Substitutions in a nanobody designed against an IS110 family transposase

The target was a bacterial IS110 family transposase, possibly a single domain of it: MKFYIKQHKYYCSIDLHTRSMYVCILDSKSQVKFHKNIKTSPDALMKAIKPYLDDLVVAHVLPALGSRFL

The starting nanobody, numbered sequentially along its chain, was: QVQLQESGGGLVAAGGSLRLSCAASGNISSGTVLGWYRQAPGKERELVASIDSDGDTNYADSVKGRFTISRDNAKNTVYLAMASLKPEDTAVYYCAAIRVRLSGLGGGSFDRYYYWGQGTQVTVSS

Backbone model:
Amino acid sequence: MKFYIKQHKYYCSIDLHTRSMYVCILDSKSQVKFHKNIKTSPDALMKAIKPYLDDLVVAHVLPALGSRFL
Amino acid sequence: QVQLQESGGGLVAAGGSLRLSCAASGNISSGTVLGWYRQAPGKERELVASIDSDGDTNYADSVKGRFTISRDNAKNTVYLAMASLKPEDTAVYYCAAIRVRLSGLGGGSFDRYYYWGQGTQVTVSS
């Protein structure tokens, strides 16, 4: 089993819903850099992560309840 | 998709100035960030400057106050004005277009897509 041990400057998690997503960005010391519910769109996501594009990894993308009630 | 062509690199004395240009062709969506990366020998490629469709910019700390990114939407061209150049700025400079895709299918996924130019060499002599 290989595992990835490189540390990154920024870690992003996304709680994805149909119309909105909760985006959290932490630095390597677990300090919060971004923590906001934003519109589900590529444009909104890019605006949120753009300051951190140098060394950001998306650790989690979690789909939630959005599609269950259609 | 997106094609990128850099120009303007060369040899310049320390303290000098250069302007890099990157002509972009193809479909450039409103969510696309345009930018400049550089890679010096023996180092990782690093972001130098970026600009989005609204004109919002970001800079690496090492170039703040010396470099300016700008965009001419009519020519679909992004520029990097470099002033007060130092030997440490010596690198291959790459134009980049950056997009993201987000999908909830299959438990969620996030993709970043980079489109790269061929690069242009900037050499700063002391």
């Amino acid at each position: 089993m290989k595992f990835y041990i490189k540390q990154h400057k920024y870690y992003c998690s996304i709680d994805l819903h149909t119309r909105s997503m909760y985006v959290c960005i932490l630095d390597s010391k677990s300090q919060v850099k971004f923590h906001k519910n934003i519109k589900t769109s590529p444009d909104a996501l890019m605006k949120a992560i753009k300051p951190y594009l140098d060394d950001l990894v998306v650790a989690h993308v979690l789909p939630a309840l959005g599609s269950r009630f259609l | 998709q997106v094609q990128l062509q850099e120009s303007g690199g060369g040899l310049v004395a320390a303290g000098g100035s250069l302007r890099l240009s990157c002509a972009a062709s193809g479909n450039i969506s409103s969510g696309t960030v345009l930018g400049w990366y550089r890679q010096a020998p023996g180092k990782e490629r690093e972001l130098v400057a970026s600009i989005d469709s609204d004109g919002d910019t970001n800079y690496a700390d090492s170039v703040k106050g010396r470099f300016t990114i700008s965009r001419d939407n009519a020519k679909n061209t992004v520029y990097l004005a470099m002033a007060s150049l130092k030997p440490e700025d010596t690198a291959v400079y790459y134009c980049a277009a950056i997009r993201v895709r987000l999908s909830g299918l299959g438990g969620g996924s996030f993709d970043r897509y980079y489109y790269w130019g061929q690069g242009t060499q900037v050499t700063v002599s002391s």

All structures and changes in binding described here were predicted by a computational model, not measured.

For Val33→Ala in the nanobody's CDR1, the model expected binding to rise sharply. The starting design could not be placed reliably on the target, whereas the variant settled with Ala33 against the target's Met46, on a helix. The smaller side chain may have let the two surfaces approach. This variant became the reference.

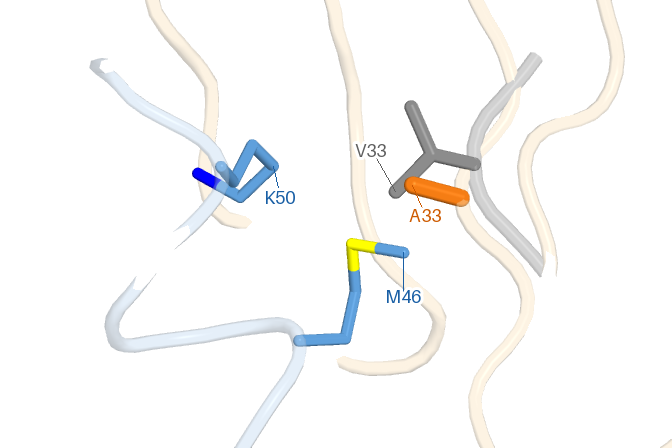
Val33→Ala near the target's Met46 and Lys50, with the old side chain in gray, the new one in orange and target residues in blue. Throughout, dashed lines are the polar contacts of just the one model drawn; some don't hold up in repeat predictions, and the text doesn't count them.

Swapped into the reference, Asn58→Asp in CDR2 with Ile98→Gly and Val100→Phe in CDR3 severely impaired predicted binding. Asn58 had hydrogen-bonded to the target's Lys50, Ile98 had rested on its Met46 and Leu53, and Val100 on its Pro42, Leu45 and Met46. No reliable complex remained. Removing one nonpolar side chain and enlarging another could have spoiled the fit, though no substitution was tested alone.

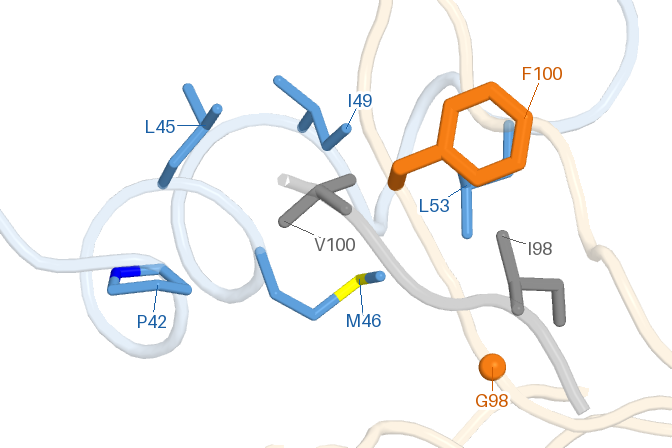
Val100→Phe and Ile98→Gly, laid onto the earlier pose, beside the target's Pro42, Leu45, Met46 and Leu53.

When Ile98→Trp and Gly106→Ile were introduced into CDR3, predicted binding was greatly weakened. Trp98 kept the target's Leu53 but lost Met46. Gly106 had formed a backbone hydrogen bond with the target's Leu16, whereas Ile106 only grazed Ala64. The nanobody's Leu102 and Leu105 also left Leu16, suggesting that the added bulk displaced the loop. The reference stood.

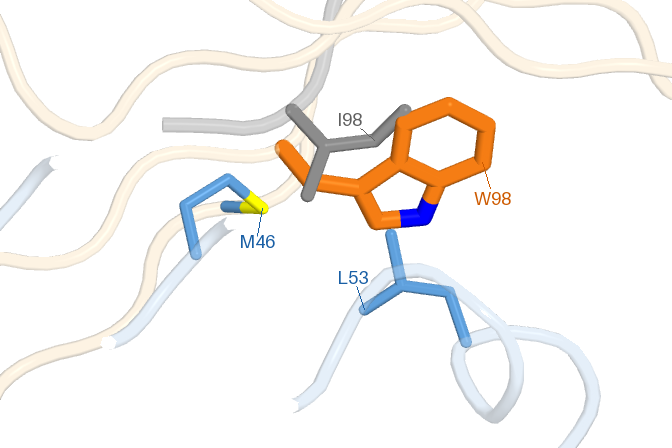
Ile98→Trp beside the target's Met46 and Leu53.

For Leu102→Tyr and Arg112→Leu, both in CDR3, the model expected binding to hold. Leu102 had covered a patch including the target's Leu16, Met21, Pro42 and Leu45, which Tyr102 merely skimmed. Leu112 traded arginine's hydrogen bond to the target's Leu56 backbone for nonpolar contact with Ile49 and Val58. Gains and losses may have cancelled, and neither substitution was kept.

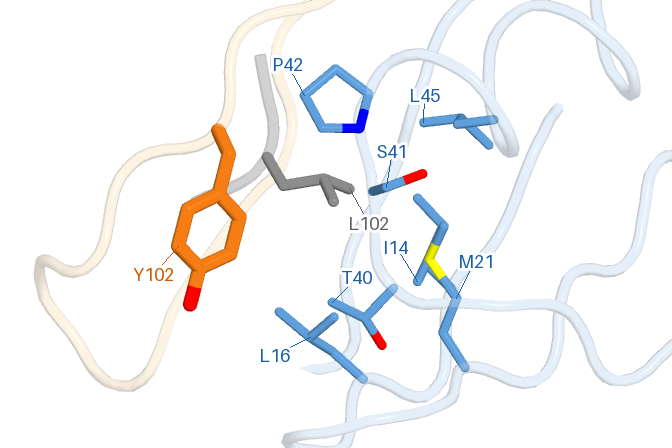
Leu102→Tyr among the target's Leu16, Met21, Thr40, Pro42 and Leu45.

In the next round, Gly31→Ala in CDR1 and Gly108→Glu in CDR3 badly impaired predicted binding. The Gly31 backbone had hydrogen-bonded to the target's Asp43, and Gly108 had brushed its Ile14 and Leu16. The variant had no dependable placement. A charge beside those nonpolar residues could be costly, as could reduced backbone freedom at either glycine. Both glycines stayed.

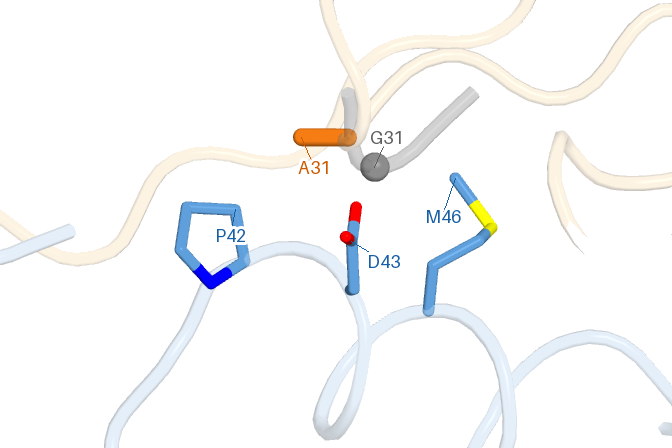
Gly31→Ala near the target's Pro42, Asp43 and Met46.

When Leu102→Tyr, Ser109→Gly and Asp111→Ser entered CDR3 together, predicted binding improved. Tyr102 lay against the target's Leu16, Thr40 and Pro42, a smaller patch than leucine's. Position 109 made only glancing contact before and after, and position 111 made no lasting contact. Elsewhere, framework residues Tyr37 and Leu47 engaged the target's Leu53, and Leu105 reached its Thr18, although Gly106 lost its hydrogen bond. Glycine may have helped the loop resettle, but credit could not be divided. All three substitutions joined the reference.

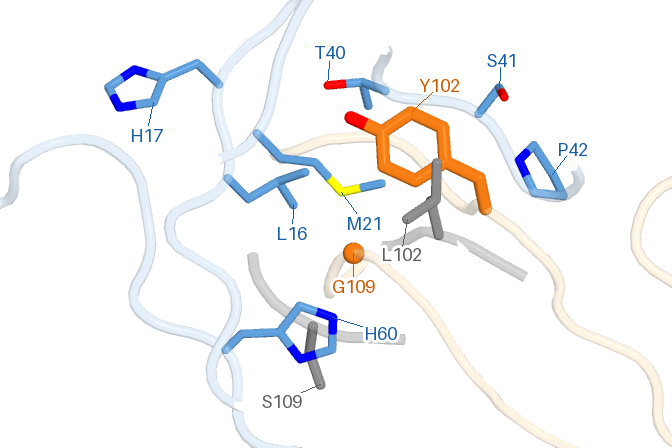
Leu102→Tyr and Ser109→Gly with the target's Leu16, Thr40, Pro42 and His60.

For Val100→Leu, Phe110→Ala and Tyr114→Leu, the model expected binding to fall steeply. Val100 had met the target's Pro42 and Leu45, and Tyr114 had only brushed Leu53. Phe110 of CDR3 had filled a broad patch including the target's Leu16, Met21, Pro42 and Leu45, with a backbone hydrogen bond to His60. No credible complex emerged, plausibly because alanine could not replace that ring, though the other substitutions may have contributed. All were discarded.

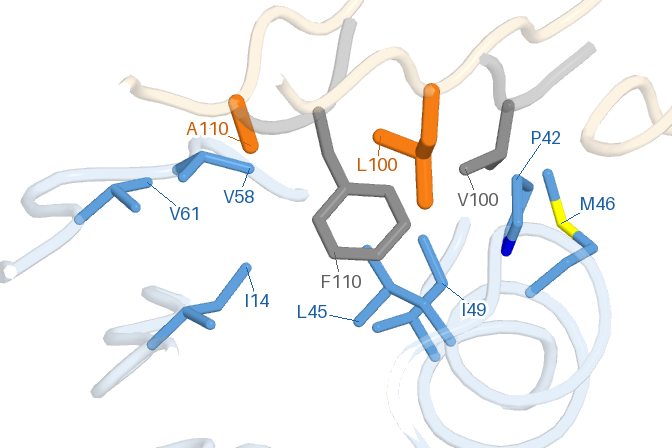
Phe110→Ala and Val100→Leu near the target's Ile14, Pro42, Leu45, Met46 and Val58.

Placed in the reference, Ala33→Tyr and Leu105→Met strongly impaired predicted binding. Ala33 had touched the target's Met46, and Leu105 in CDR3 had lain along its Leu16, His17, Thr18 and Pro63. The model could no longer position the nanobody reliably. Together with the first round, this suggested little room at position 33, although methionine's effect was not isolated. The reference was retained.

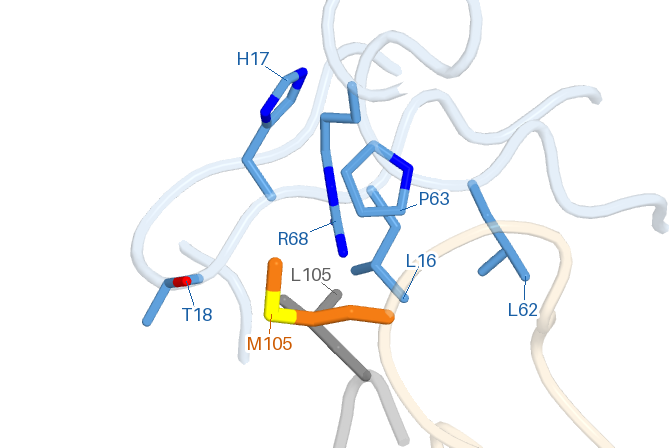
Leu105→Met, laid onto the earlier pose, by the target's Leu16, His17, Thr18 and Pro63.

When Arg99→Glu and Arg112→Leu were introduced into CDR3, predicted binding was strengthened. Neither residue at position 99 held any steady contact. Leu112 again exchanged the bond to the target's Leu56 backbone for contact with Ile49 and Val58, a nonpolar surface suited to leucine. The nanobody's Ser30 gained a hydrogen bond to the target's Asp43, and Val100 regained contact with Met46. Removing positive charge may also have helped near this lysine-rich target. The pair was carried into the reference.

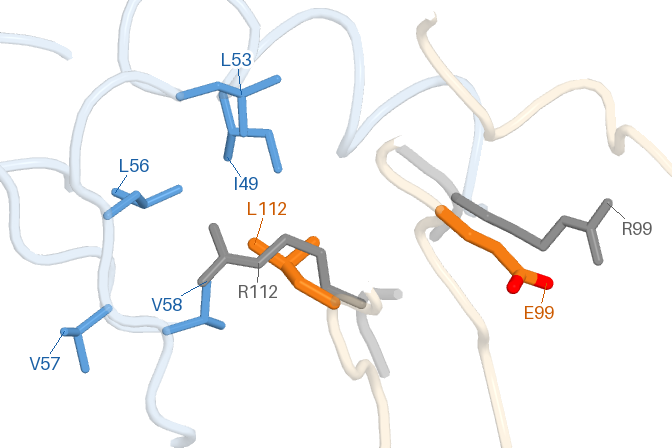
Arg112→Leu and Arg99→Glu with the target's Ile49, Leu53, Leu56 and Val58.

For Gly31→Ala, Tyr102→Leu and Gly109→Asp, the model expected binding to drop. Ala31 kept the backbone bond to the target's Asp43 and added contact with Pro42, while Asp109 leaned more firmly on His60 than glycine had. Leu102, however, retained only Pro42, and Ile98 lost the target's Met46. The salt bridges from Asp52 and Asp56 in CDR2 moved from the target's Lys47 to Lys50. The lost packing perhaps outweighed the gains, and the set was dropped.

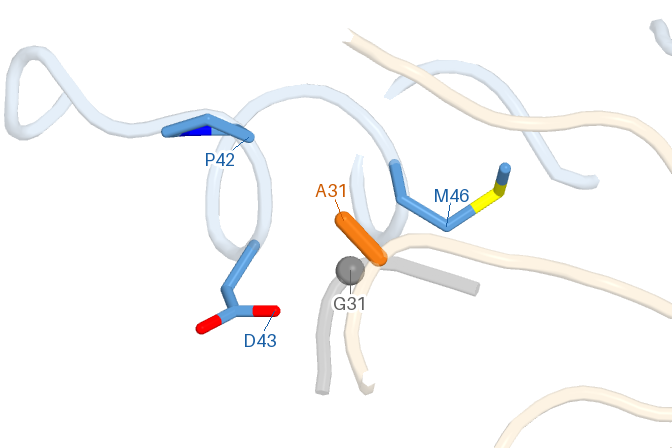
Gly31→Ala beside the target's Pro42, Asp43 and Met46.

Swapped into the reference, Ile98→Leu, Leu105→Ile and Phe110→Gln drastically impaired predicted binding. Ile98 had covered the target's Met46 and Leu53, Leu105 the stretch from Leu16 to Thr18, and Phe110 its broad, largely nonpolar patch. No trustworthy pose survived. Polar glutamine in place of the ring seemed the likeliest cause, but the other substitutions changed branching and could also have mattered. None was kept.

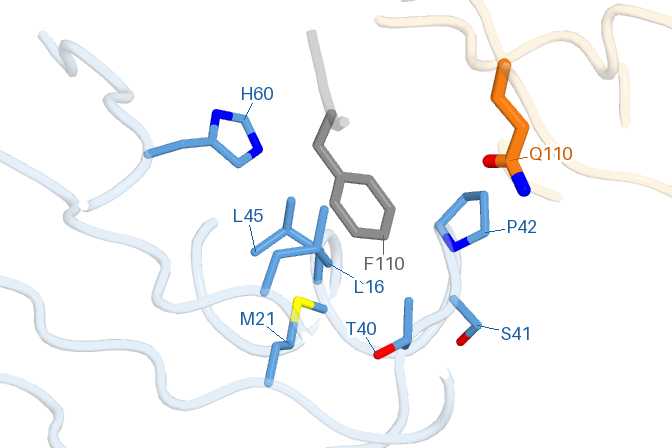
Phe110→Gln, laid onto the earlier pose, among the target's Leu16, Met21, Pro42, Leu45 and His60.

When Thr32→Tyr in CDR1 and Tyr102→Phe were introduced, predicted binding was weakened. Tyr32, like threonine, only skirted the target's helix near Met46, and Ser30 lost its bond to Asp43. Phe102 spread beyond tyrosine's contacts to the target's Ile14, Met21, Ser41 and Leu45, ground that Phe110 covered in the reference. The disturbance in CDR1 or competition between the rings might explain the decline. The reference was unchanged.

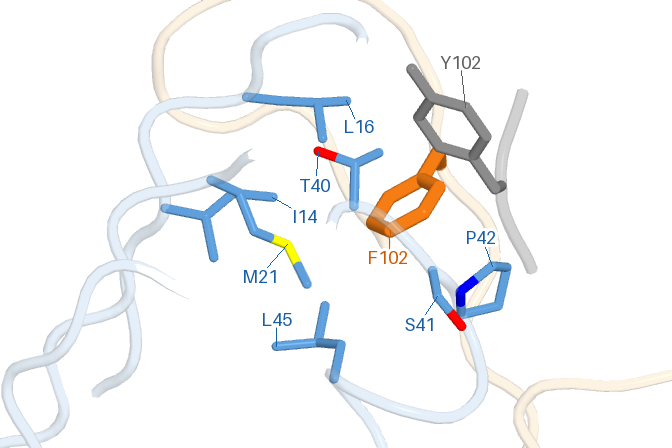
Tyr102→Phe among the target's Ile14, Leu16, Met21, Pro42 and Leu45.

For Ser50→Glu alone, in CDR2, the model expected binding to fall. Serine had lightly touched the target's Lys50. Glutamate lay against Lys50 and Leu53 but formed no salt bridge, and the nanobody's Leu47 lost contact with Leu53, although Tyr114 gained a bond to that residue's backbone. Partly burying an unpaired charge probably cost more than the added contact returned. Serine stayed.

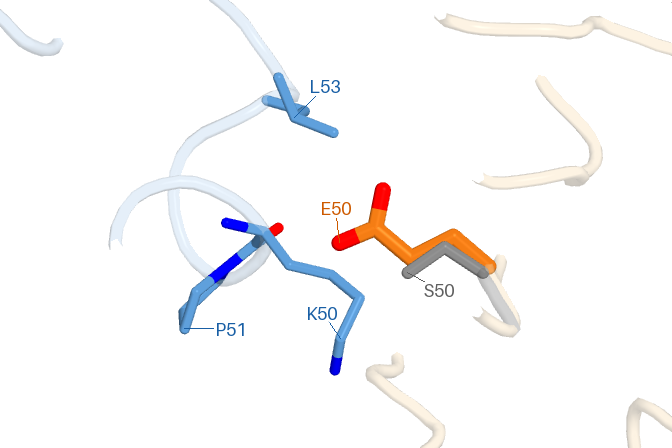
Ser50→Glu beside the target's Lys50, Pro51 and Leu53.

Made together, Tyr102→Ser, Leu105→Trp and Gly109→Ser impaired predicted binding. Neither Ser102 nor Trp105 kept any steady contact, giving up their predecessors' hold around the target's Leu16. Ser109 settled against the target's His60 and Asn58 bonded to its Lys50, apparently without compensating. Serine was perhaps too small to reach and tryptophan too large to fit. The reference remained.

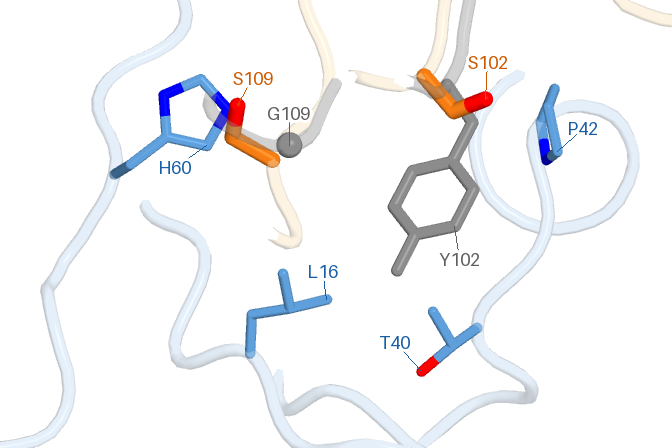
Tyr102→Ser and Gly109→Ser with the target's Leu16, Thr40, Pro42 and His60.

When Leu112→Trp was introduced alone, predicted binding was reduced. Tryptophan kept the target's Ile49 and Val58, added Cys12, Leu45, Leu56 and Val57, and hydrogen-bonded to the Leu56 backbone. Yet the nanobody's Phe110 lost both its contact with the target's Ile14 and its backbone bond to His60. The larger ring seemingly gained its contacts at a neighbor's expense, and leucine was retained.

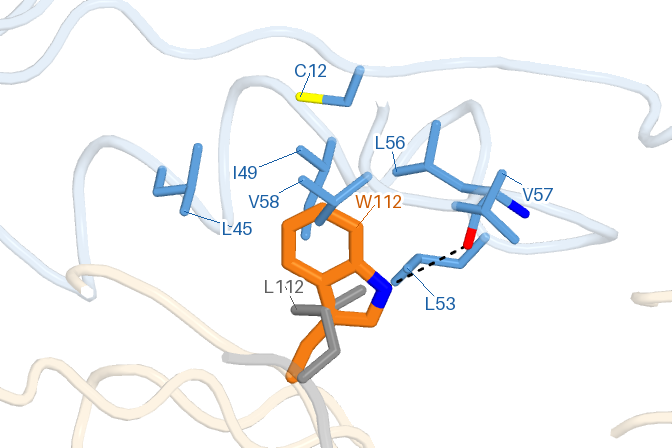
Leu112→Trp among the target's Cys12, Leu45, Ile49, Leu56 and Val58.

For Val100→Trp and Tyr102→Val, the model expected binding to fall sharply. Trp100 extended valine's contacts to the target's Ile49, Val58 and Leu70, while Val102 abandoned tyrosine's site for Ser67 and Leu70. Ile98 lost the target's Met46, and Leu105 lost its Leu16 and His17. CDR3 appeared to have been pushed out of its former seat, and both substitutions were set aside.

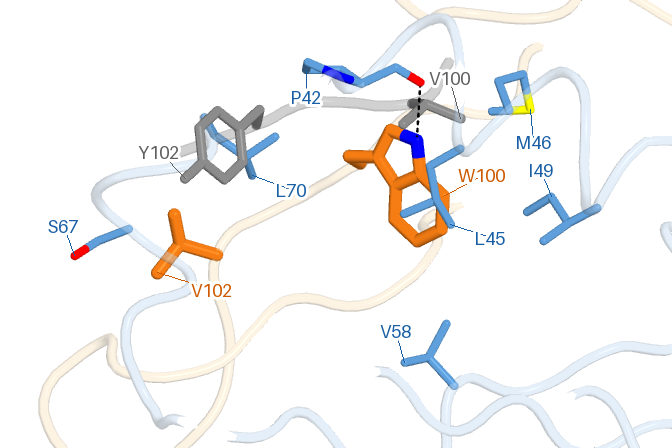
Val100→Trp and Tyr102→Val with the target's Pro42, Leu45, Met46, Ser67 and Leu70.

The best design overall came from the ninth round and carried Val33→Ala, Arg99→Glu, Leu102→Tyr, Ser109→Gly, Asp111→Ser and Arg112→Leu. It had a confidently modelled interface and far better predicted binding than the start.

Its sequence was: QVQLQESGGGLVAAGGSLRLSCAASGNISSGTALGWYRQAPGKERELVASIDSDGDTNYADSVKGRFTISRDNAKNTVYLAMASLKPEDTAVYYCAAIEVRYSGLGGGGFSLYYYWGQGTQVTVSS

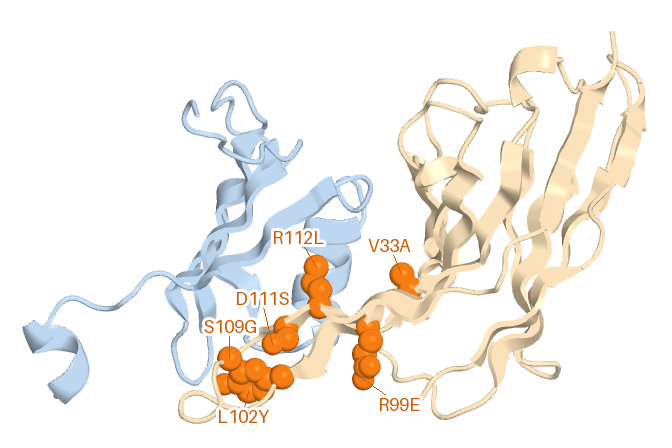
The final complex, with the target in pale blue, the nanobody in pale orange and side chains that differ from the start as orange spheres.

The predictions favored a closely fitted, nonpolar CDR3. Phe110 and Tyr102 set aromatic rings around the target's Leu16 and Pro42, while medium aliphatic side chains did the rest: Ile98 and Val100 at its Met46, Leu105 along its Leu16 to Thr18, and Leu112 at its Ile49 and Val58. Most of these preferences came from grouped substitutions and so remained tentative. The clearest was for a small residue at position 33, facing the target's Met46.

Polar contacts lined the edge. The nanobody's Ser30 and Gly31 hydrogen-bonded to the target's Asp43, and CDR2's Asp52, Asp54 and Asp56 paired with its Lys47. Framework Tyr37 and Leu47 held the target's loop at Leu53 and Asp54.

The predictions argued against glutamate at nanobody position 50 and tryptophan at 112 and, less directly, against small or polar replacements for Phe110 and bulky rings at 33, 98, 100 or 105. They favored side chains that fitted their own site and left neighboring contacts intact over those that simply touched more of the target.